# Reading the interface of a minibinder against bacterial adenylate cyclase

The starting design was an 88-residue helical minibinder modelled against a bacterial adenylate cyclase. Its second helix ran through the middle of the interface, with the first and third contributing at the sides.

Target sequence: MTKEIEKKYLIDINKLPSLTQGIEIKQGYISTSLRATTRIRVAGDKAYLTLKGRTQGLTRTEFEYQIPIEDAIQMLAEFCEGSAIEKTRYLVKQSKHTWEIDVFHGDNHGLVVAEIELGSEDESYDLPEWVTEDVSHEVKYCNSNLLTNPYKNWL

Starting binder sequence: NLGNLSLEEVQETFYEVRIEYEQSIELADDILMRAFRARKAGDTKAYKAALNDLIKAFKSILDYFPDLSEEDKKKLRGMIESVKKLAQ

Predicted starting complex, target first:
Amino acid sequence: MTKEIEKKYLIDINKLPSLTQGIEIKQGYISTSLRATTRIRVAGDKAYLTLKGRTQGLTRTEFEYQIPIEDAIQMLAEFCEGSAIEKTRYLVKQSKHTWEIDVFHGDNHGLVVAEIELGSEDESYDLPEWVTEDVSHEVKYCNSNLLTNPYKNWL
Amino acid sequence: NLGNLSLEEVQETFYEVRIEYEQSIELADDILMRAFRARKAGDTKAYKAALNDLIKAFKSILDYFPDLSEEDKKKLRGMIESVKKLAQ
Repeated sequence: MTKEIEKKYLIDINKLPSLTQGIEIKQGYISTSLRATTRIRVAGDKAYLTLKGRTQGLTRTEFEYQIPIEDAIQMLAEFCEGSAIEKTRYLVKQSKHTWEIDVFHGDNHGLVVAEIELGSEDESYDLPEWVTEDVSHEVKYCNSNLLTNPYKNWL
Repeated sequence: NLGNLSLEEVQETFYEVRIEYEQSIELADDILMRAFRARKAGDTKAYKAALNDLIKAFKSILDYFPDLSEEDKKKLRGMIESVKKLAQ
């Protein structure tokens, strides 16, 4: 199924189930150009180089390559602007859907965000009791923005 | 006329906004693609939902980046007006 819609939520940590077996993610951005995003991500024992271009009508040019993890580590250290985003991603099954719960570290310590991807606007899904505010359209929660204005700087 | 743009012109105008952070652009570009797909499919409910989400994303950009140039702020406000008209 094509995943076209991402929903992003804040969490009531007092109701969150126990989390186990998270994947450590470190990611950074090589370019801040208006033509494309270039992202390096280390996720567990795998690493990726992703390029996403601007949209034109119904299409967007996108490339993703798995790359050697030692190369990604060097790219993150030498080619990325600013600090990297560091987070642990947990998968939580709820009914027929899998939620991604990101626990942020470093300058974003204390931020926890839940994400779910849907195939359509009309796809029904249950909101777990630990889901609170829908922040899907708030750009301050974008990972690239969390690099330049991290959670520690919020009021 | 920034307040009376077609969806295609909204997409082109948004390309011209100088934002230093790719994921804010990616968020709005993803919603634009949803709107184009829904319109092509004739799915009026999904089309209007995507347009309303686009308004929210553009407003979030205006609120989050107060140091945008006055030209870029005017483009964003114009696009919001245009998308509101397209949604109704």

On helix 2, binder E26, D29, D30 and R34 formed salt bridges with target K52, R54, R60 and E121, respectively, while binder M33 and F36 lay against the target loop spanning R54 to R60. Helix 1 reached the same loop, and helix 3 covered target H137, V139 and N145. Below, residues belong to the binder unless marked as the target's.

Every gain, loss and unchanged result here was computed rather than measured, as were the structures.

## 1. Y15W and E22N

Y15W with E22N was predicted to be neutral. Tryptophan kept the tyrosine's contact with target R54 and also reached target L34, while N22 traded packing against target T32 and T37 for a hydrogen bond to the former. S24 and I25 lost their contacts, possibly offsetting the gains. The starting design remained the current lead.

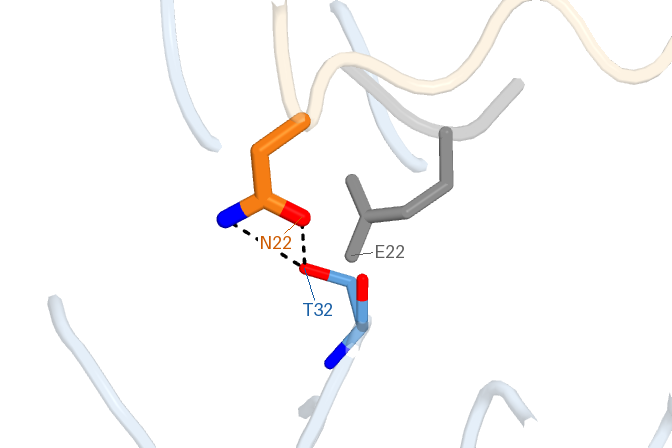
E22N beside target T32, with the old binder laid onto the new pose, the old side chain in gray, the new one in orange and the target in blue. In every panel, a dashed line is a polar contact in that particular model; the text counts only contacts that most of the models share.

## 2. F14Y and D29V

The variant carrying F14Y and D29V came out behind in the prediction. F14 had only grazed target R54, whereas D29 had formed a salt bridge with it, which valine cannot do. The variant could not be placed reliably on the target, so there were no new contacts to show which mutation was responsible.

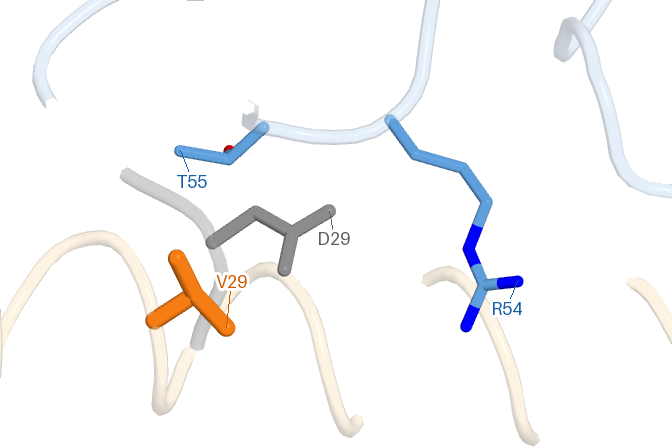
D29V with target R54 and T55.

## 3. Q11L

Q11L made no appreciable difference to the prediction. Glutamine had hydrogen-bonded to target T55 and the backbone of target G57, and leucine merely brushed that loop. Meanwhile, Y15 gained a hydrogen bond to the backbone of target T55, and D29 switched its salt bridge from target R54 to target R60, so neighbouring residues may have compensated.

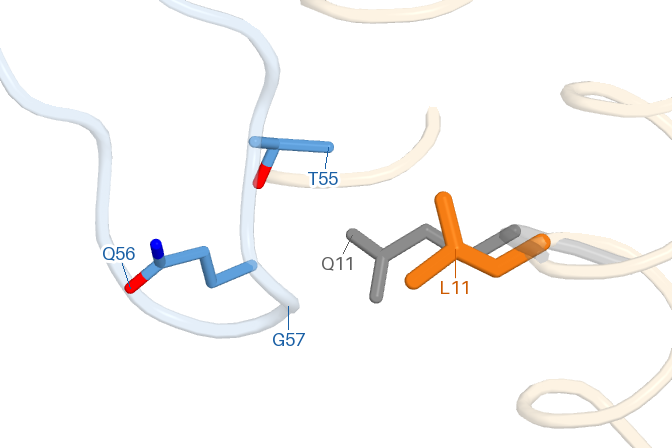
Q11L with target T55, Q56 and G57.

## 4. Y64F and F65E

Together, Y64F and F65E were predicted to be neutral. F64 still rested against target V139, K140 and N145 and added target N149, suggesting that the ring did not need its hydroxyl to sit there. E65 gave up the phenylalanine's contact with target N145. Neither mutation was kept.

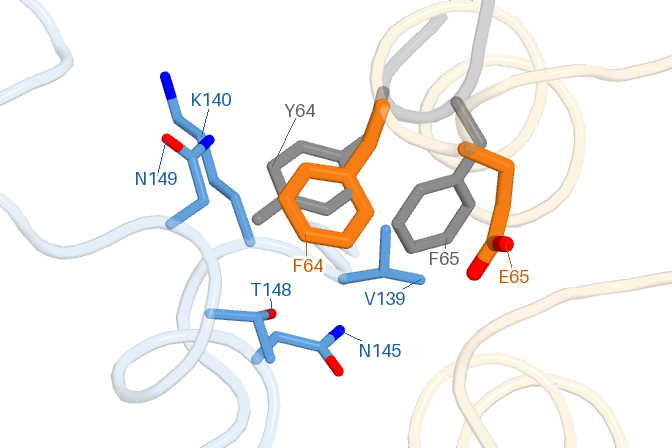
Y64F and F65E with target V139, K140, N145, T148 and N149.

## 5. L27E and M33V

Combining L27E with M33V was predicted to be deleterious. L27 had leaned on target H137, and M33 had stretched across target T55, L58, T59 and R60. No dependable binding geometry emerged for the variant. Placing a charge at a packed position and shortening the methionine were both plausible costs, but they could not be separated.

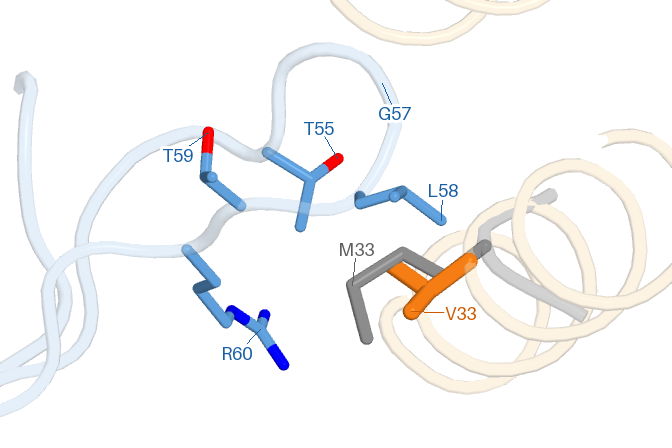
M33V with target T55, G57, L58, T59 and R60.

## 6. A57V and F65Y

A57V plus F65Y came out ahead in the prediction. Alanine had scarcely reached target H137, and the larger valine now packed against it. At position 65, nonpolar contact with target N145 became a hydrogen bond, a natural match between a tyrosine hydroxyl and an amide. Either change could have helped, and both were carried into the current lead.

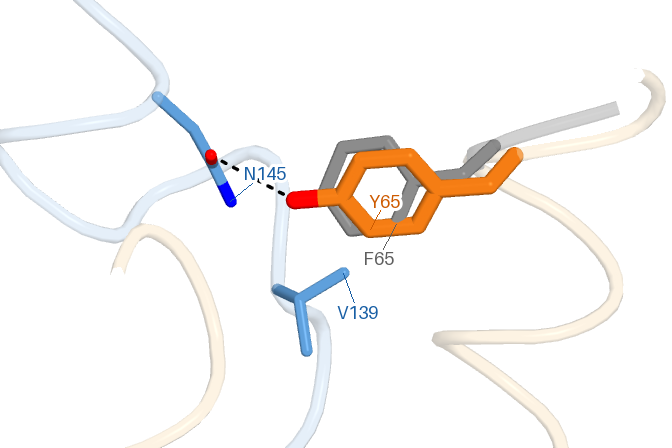
F65Y with target V139 and N145.

## 7. E22L and D29K

With E22L and D29K, the prediction stayed level with the current lead. L22 lost the glutamate's contacts with target T32 and T37. K29 lost the salt bridge to target R54 and only skimmed target T55 and R60. K45 and I61 gained packing elsewhere, but the contacts did not clearly explain why reversing the charge was tolerated.

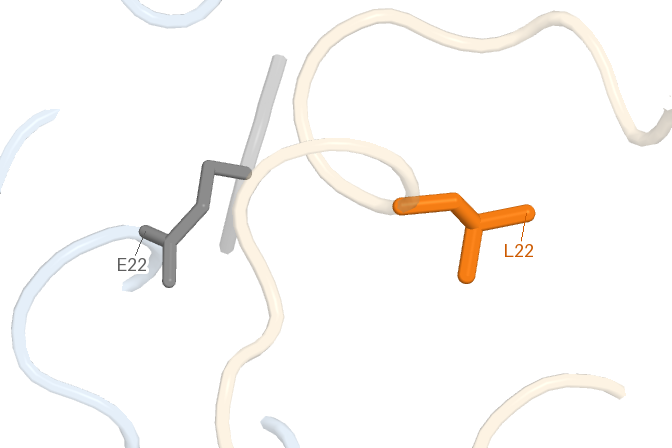
E22L, with the old binder laid onto the new pose and no target residue near enough to draw.

## 8. L27H and M33V

The pair L27H and M33V fell behind in the prediction. Histidine stayed against target H137 and added hydrogen bonds to it and to the backbone of target S136, though it lost the leucine's contact with target C142. V33 touched target T55 but no longer reached target R60. Since variant 5 shared M33V, the shorter side chain was a reasonable suspect, although L27 changed both times too.

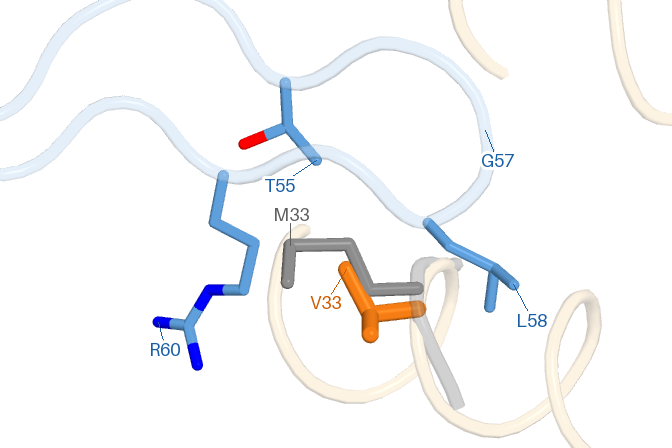
M33V with target T55, G57, L58 and R60.

## 9. S24V and Y65K

S24V with Y65K was predicted to be deleterious. Both original hydroxyl-bearing residues had hydrogen-bonded to target N145. Valine preserved only the packing against target V139, and lysine hardly engaged the asparagine. Removing both polar partners at once may have been the cost, since the S24 bond had also disappeared in neutral variants 1 and 7.

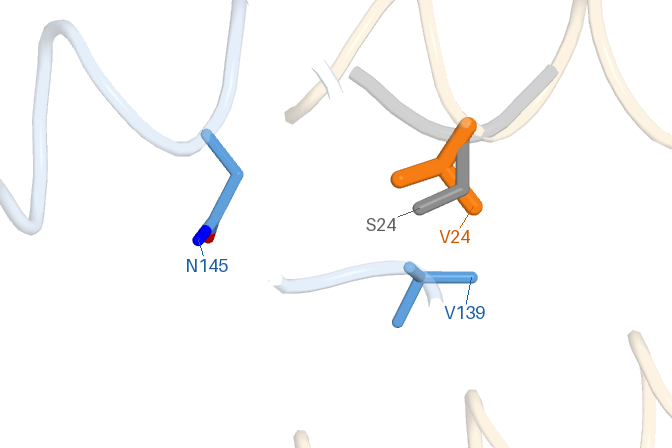
S24V with target V139 and N145.

## 10. I25E and D29W

Introducing I25E and D29W left the prediction essentially unchanged. E25 lost the isoleucine's contact with target R54. W29 could not form the old salt bridge, but it spread across target R54, T55 and R60, and its backbone hydrogen-bonded to the threonine. Aromatic rings often lie well against arginine, so packing may have replaced charge pairing.

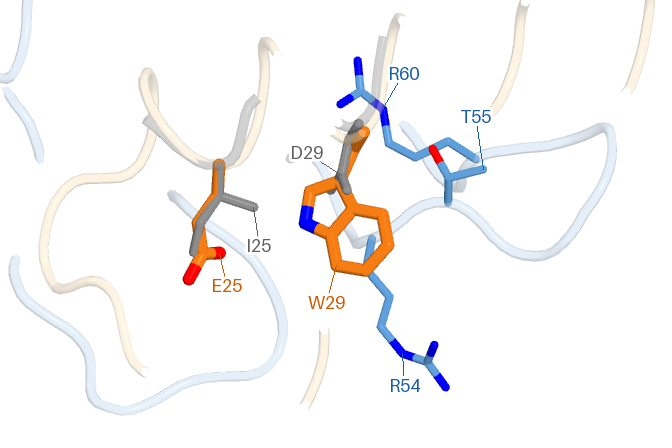
D29W and I25E with target R54, T55 and R60.

## 11. M33D and Y64N

M33D together with Y64N came out behind in the prediction. The short, charged aspartate made only glancing contact where methionine had rested on target T55 and R60. N64 retained target V139 and K140 but lost target N145. Both mutations removed a large packing surface, and either could account for the result.

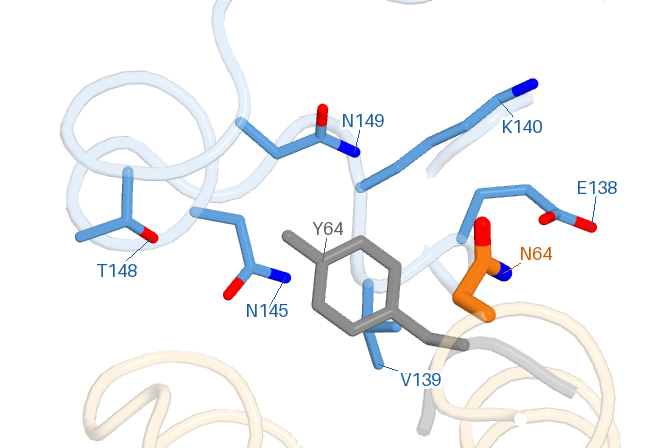
Y64N with target residues including V139, K140 and N145.

## 12. E22I and Y64F

The combination of E22I and Y64F was predicted to be deleterious. I22 let go of target T32 and T37, while F64 kept the tyrosine's packing and added target N149. Elsewhere, S24 lost its bond to target N145 and K40 its contact with target L58. Similar changes had been tolerated in variants 4 and 7, so the contacts offered no clear explanation.

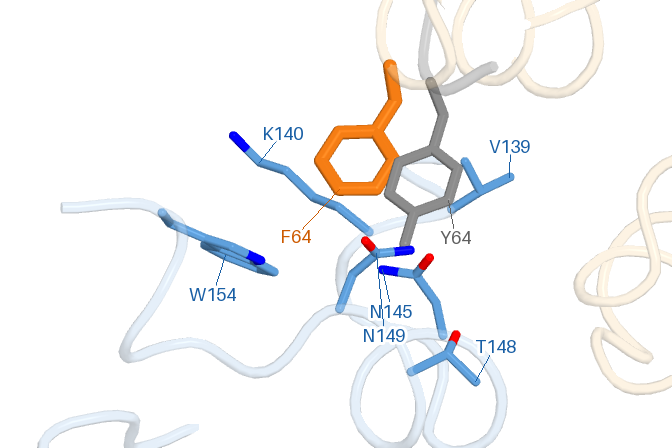
Y64F with target residues including V139, K140, N145 and N149.

## 13. Y15Q

On its own, Y15Q was predicted to be neutral. In the current lead, tyrosine had packed against target R54 and T55 and hydrogen-bonded to target T55 and Q56. Glutamine kept the arginine contact and the bond to the threonine's backbone, which apparently sufficed. The mutation was not adopted here.

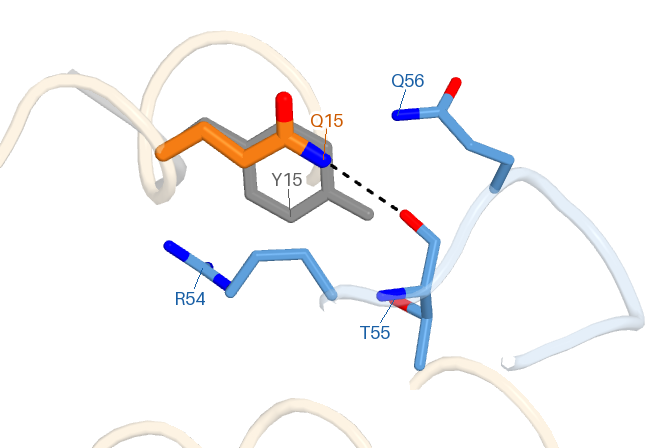
Y15Q with target R54, T55 and Q56.

## 14. Y15T

Y15T also came out level in the prediction. Threonine still touched target R54 but made none of the tyrosine's hydrogen bonds to the loop, while Q23 gained one to the backbone of target N143. Position 15 therefore seemed to need neither a ring nor those bonds.

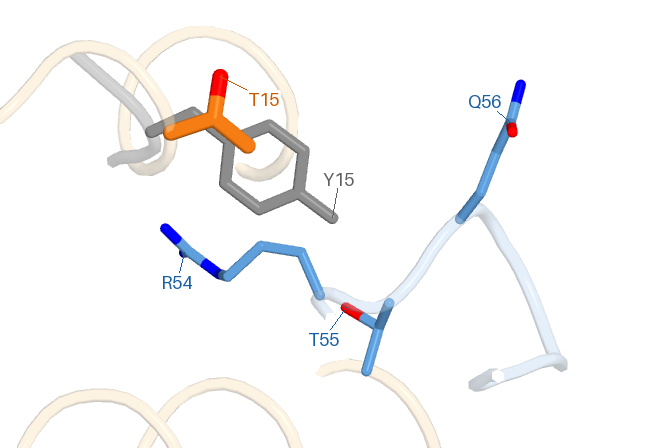
Y15T with target R54, T55 and Q56.

## 15. Q11L and Y15Q

Q11L combined with Y15Q was predicted to be beneficial, and both entered the current lead. L11 exchanged the glutamine's hydrogen bonds for light contact with target T55, Q56 and G57. Q15 behaved as in variant 13, and R37 gained a hydrogen bond to the backbone of target L58.

Each mutation had been neutral alone, although Q11L was tested on the starting design. Together they may have let the target loop settle differently, but the R37 bond also appeared in neutral variant 10, so it was an incomplete explanation.

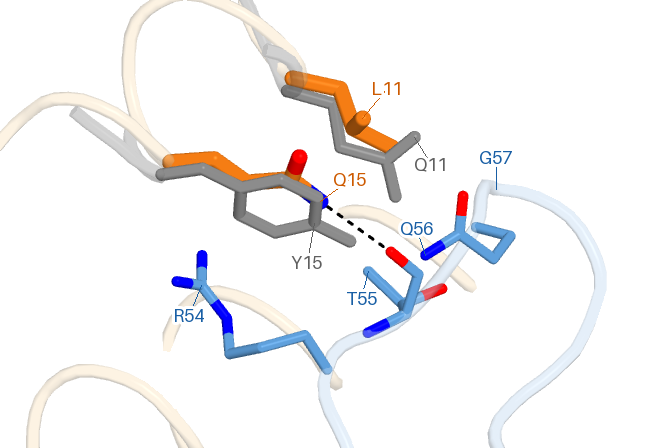
Y15Q and Q11L with target R54, T55, Q56 and G57.

## 16. Y21G

Y21G came out ahead in the prediction and was kept. In the current lead, this tyrosine in the loop before helix 2 had only grazed target N145, and glycine was similarly marginal beside target S144 and N145. Direct contacts did not explain the gain. Glycine may have eased the turn into the helix or removed unhelpful bulk.

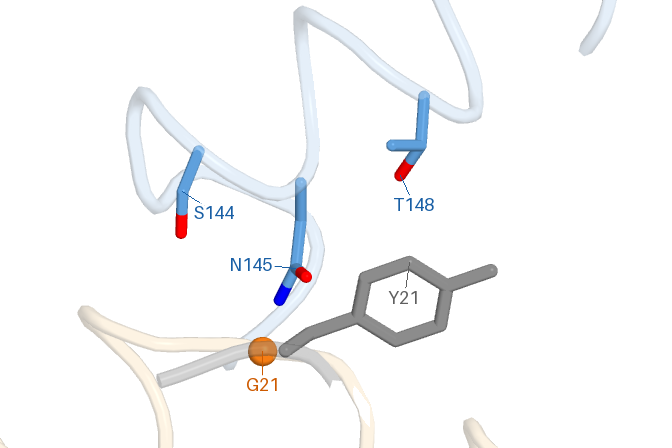
Y21G with target S144, N145 and T148.

## The final design and what the predictions favor

Variant 16 was the best overall, carrying Q11L, Y15Q, Y21G, A57V and F65Y. It came out far ahead of the starting design in the prediction, with a confidently modelled interface.

Final binder sequence: NLGNLSLEEVLETFQEVRIEGEQSIELADDILMRAFRARKAGDTKAYKAALNDLIKVFKSILDYYPDLSEEDKKKLRGMIESVKKLAQ

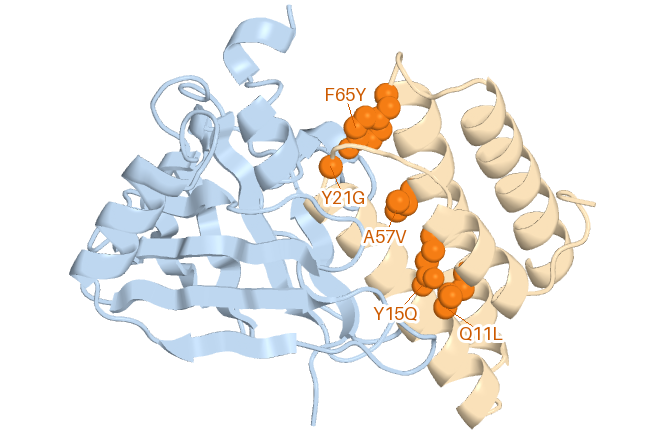
The whole final complex, with the target in pale blue, the binder in pale orange and side chains that differ from the start as orange spheres.

The predictions favor a central helix that combines charge pairing with packing. E26, D30 and R34 complemented target K52, R60 and E121, Q23 hydrogen-bonded to target Y29, N143 and S144, and F36, R37 and K40 gathered around target L58. These positions were never mutated, so their importance is inferred from the structures alone.

Near target H137, the favored side chains are hydrophobic, with leucine at 27 and valine at 57. Around target V139 and N145, they are an aromatic ring at 64 and hydroxyls at 24 and 65. Against the target loop from R54 to R60, the predictions favor a long, flexible methionine at 33 and the pairing of L11 with Q15. Glycine is preferred to tyrosine at 21, while position 29 tolerated very different residues in some combinations.

The predictions argue against shortening M33, making L27 polar, replacing the ring at 64 with a small polar group, or stripping target N145 of its hydrogen-bond partners. Each of these cautions rests on paired mutations, so the individual costs remain uncertain.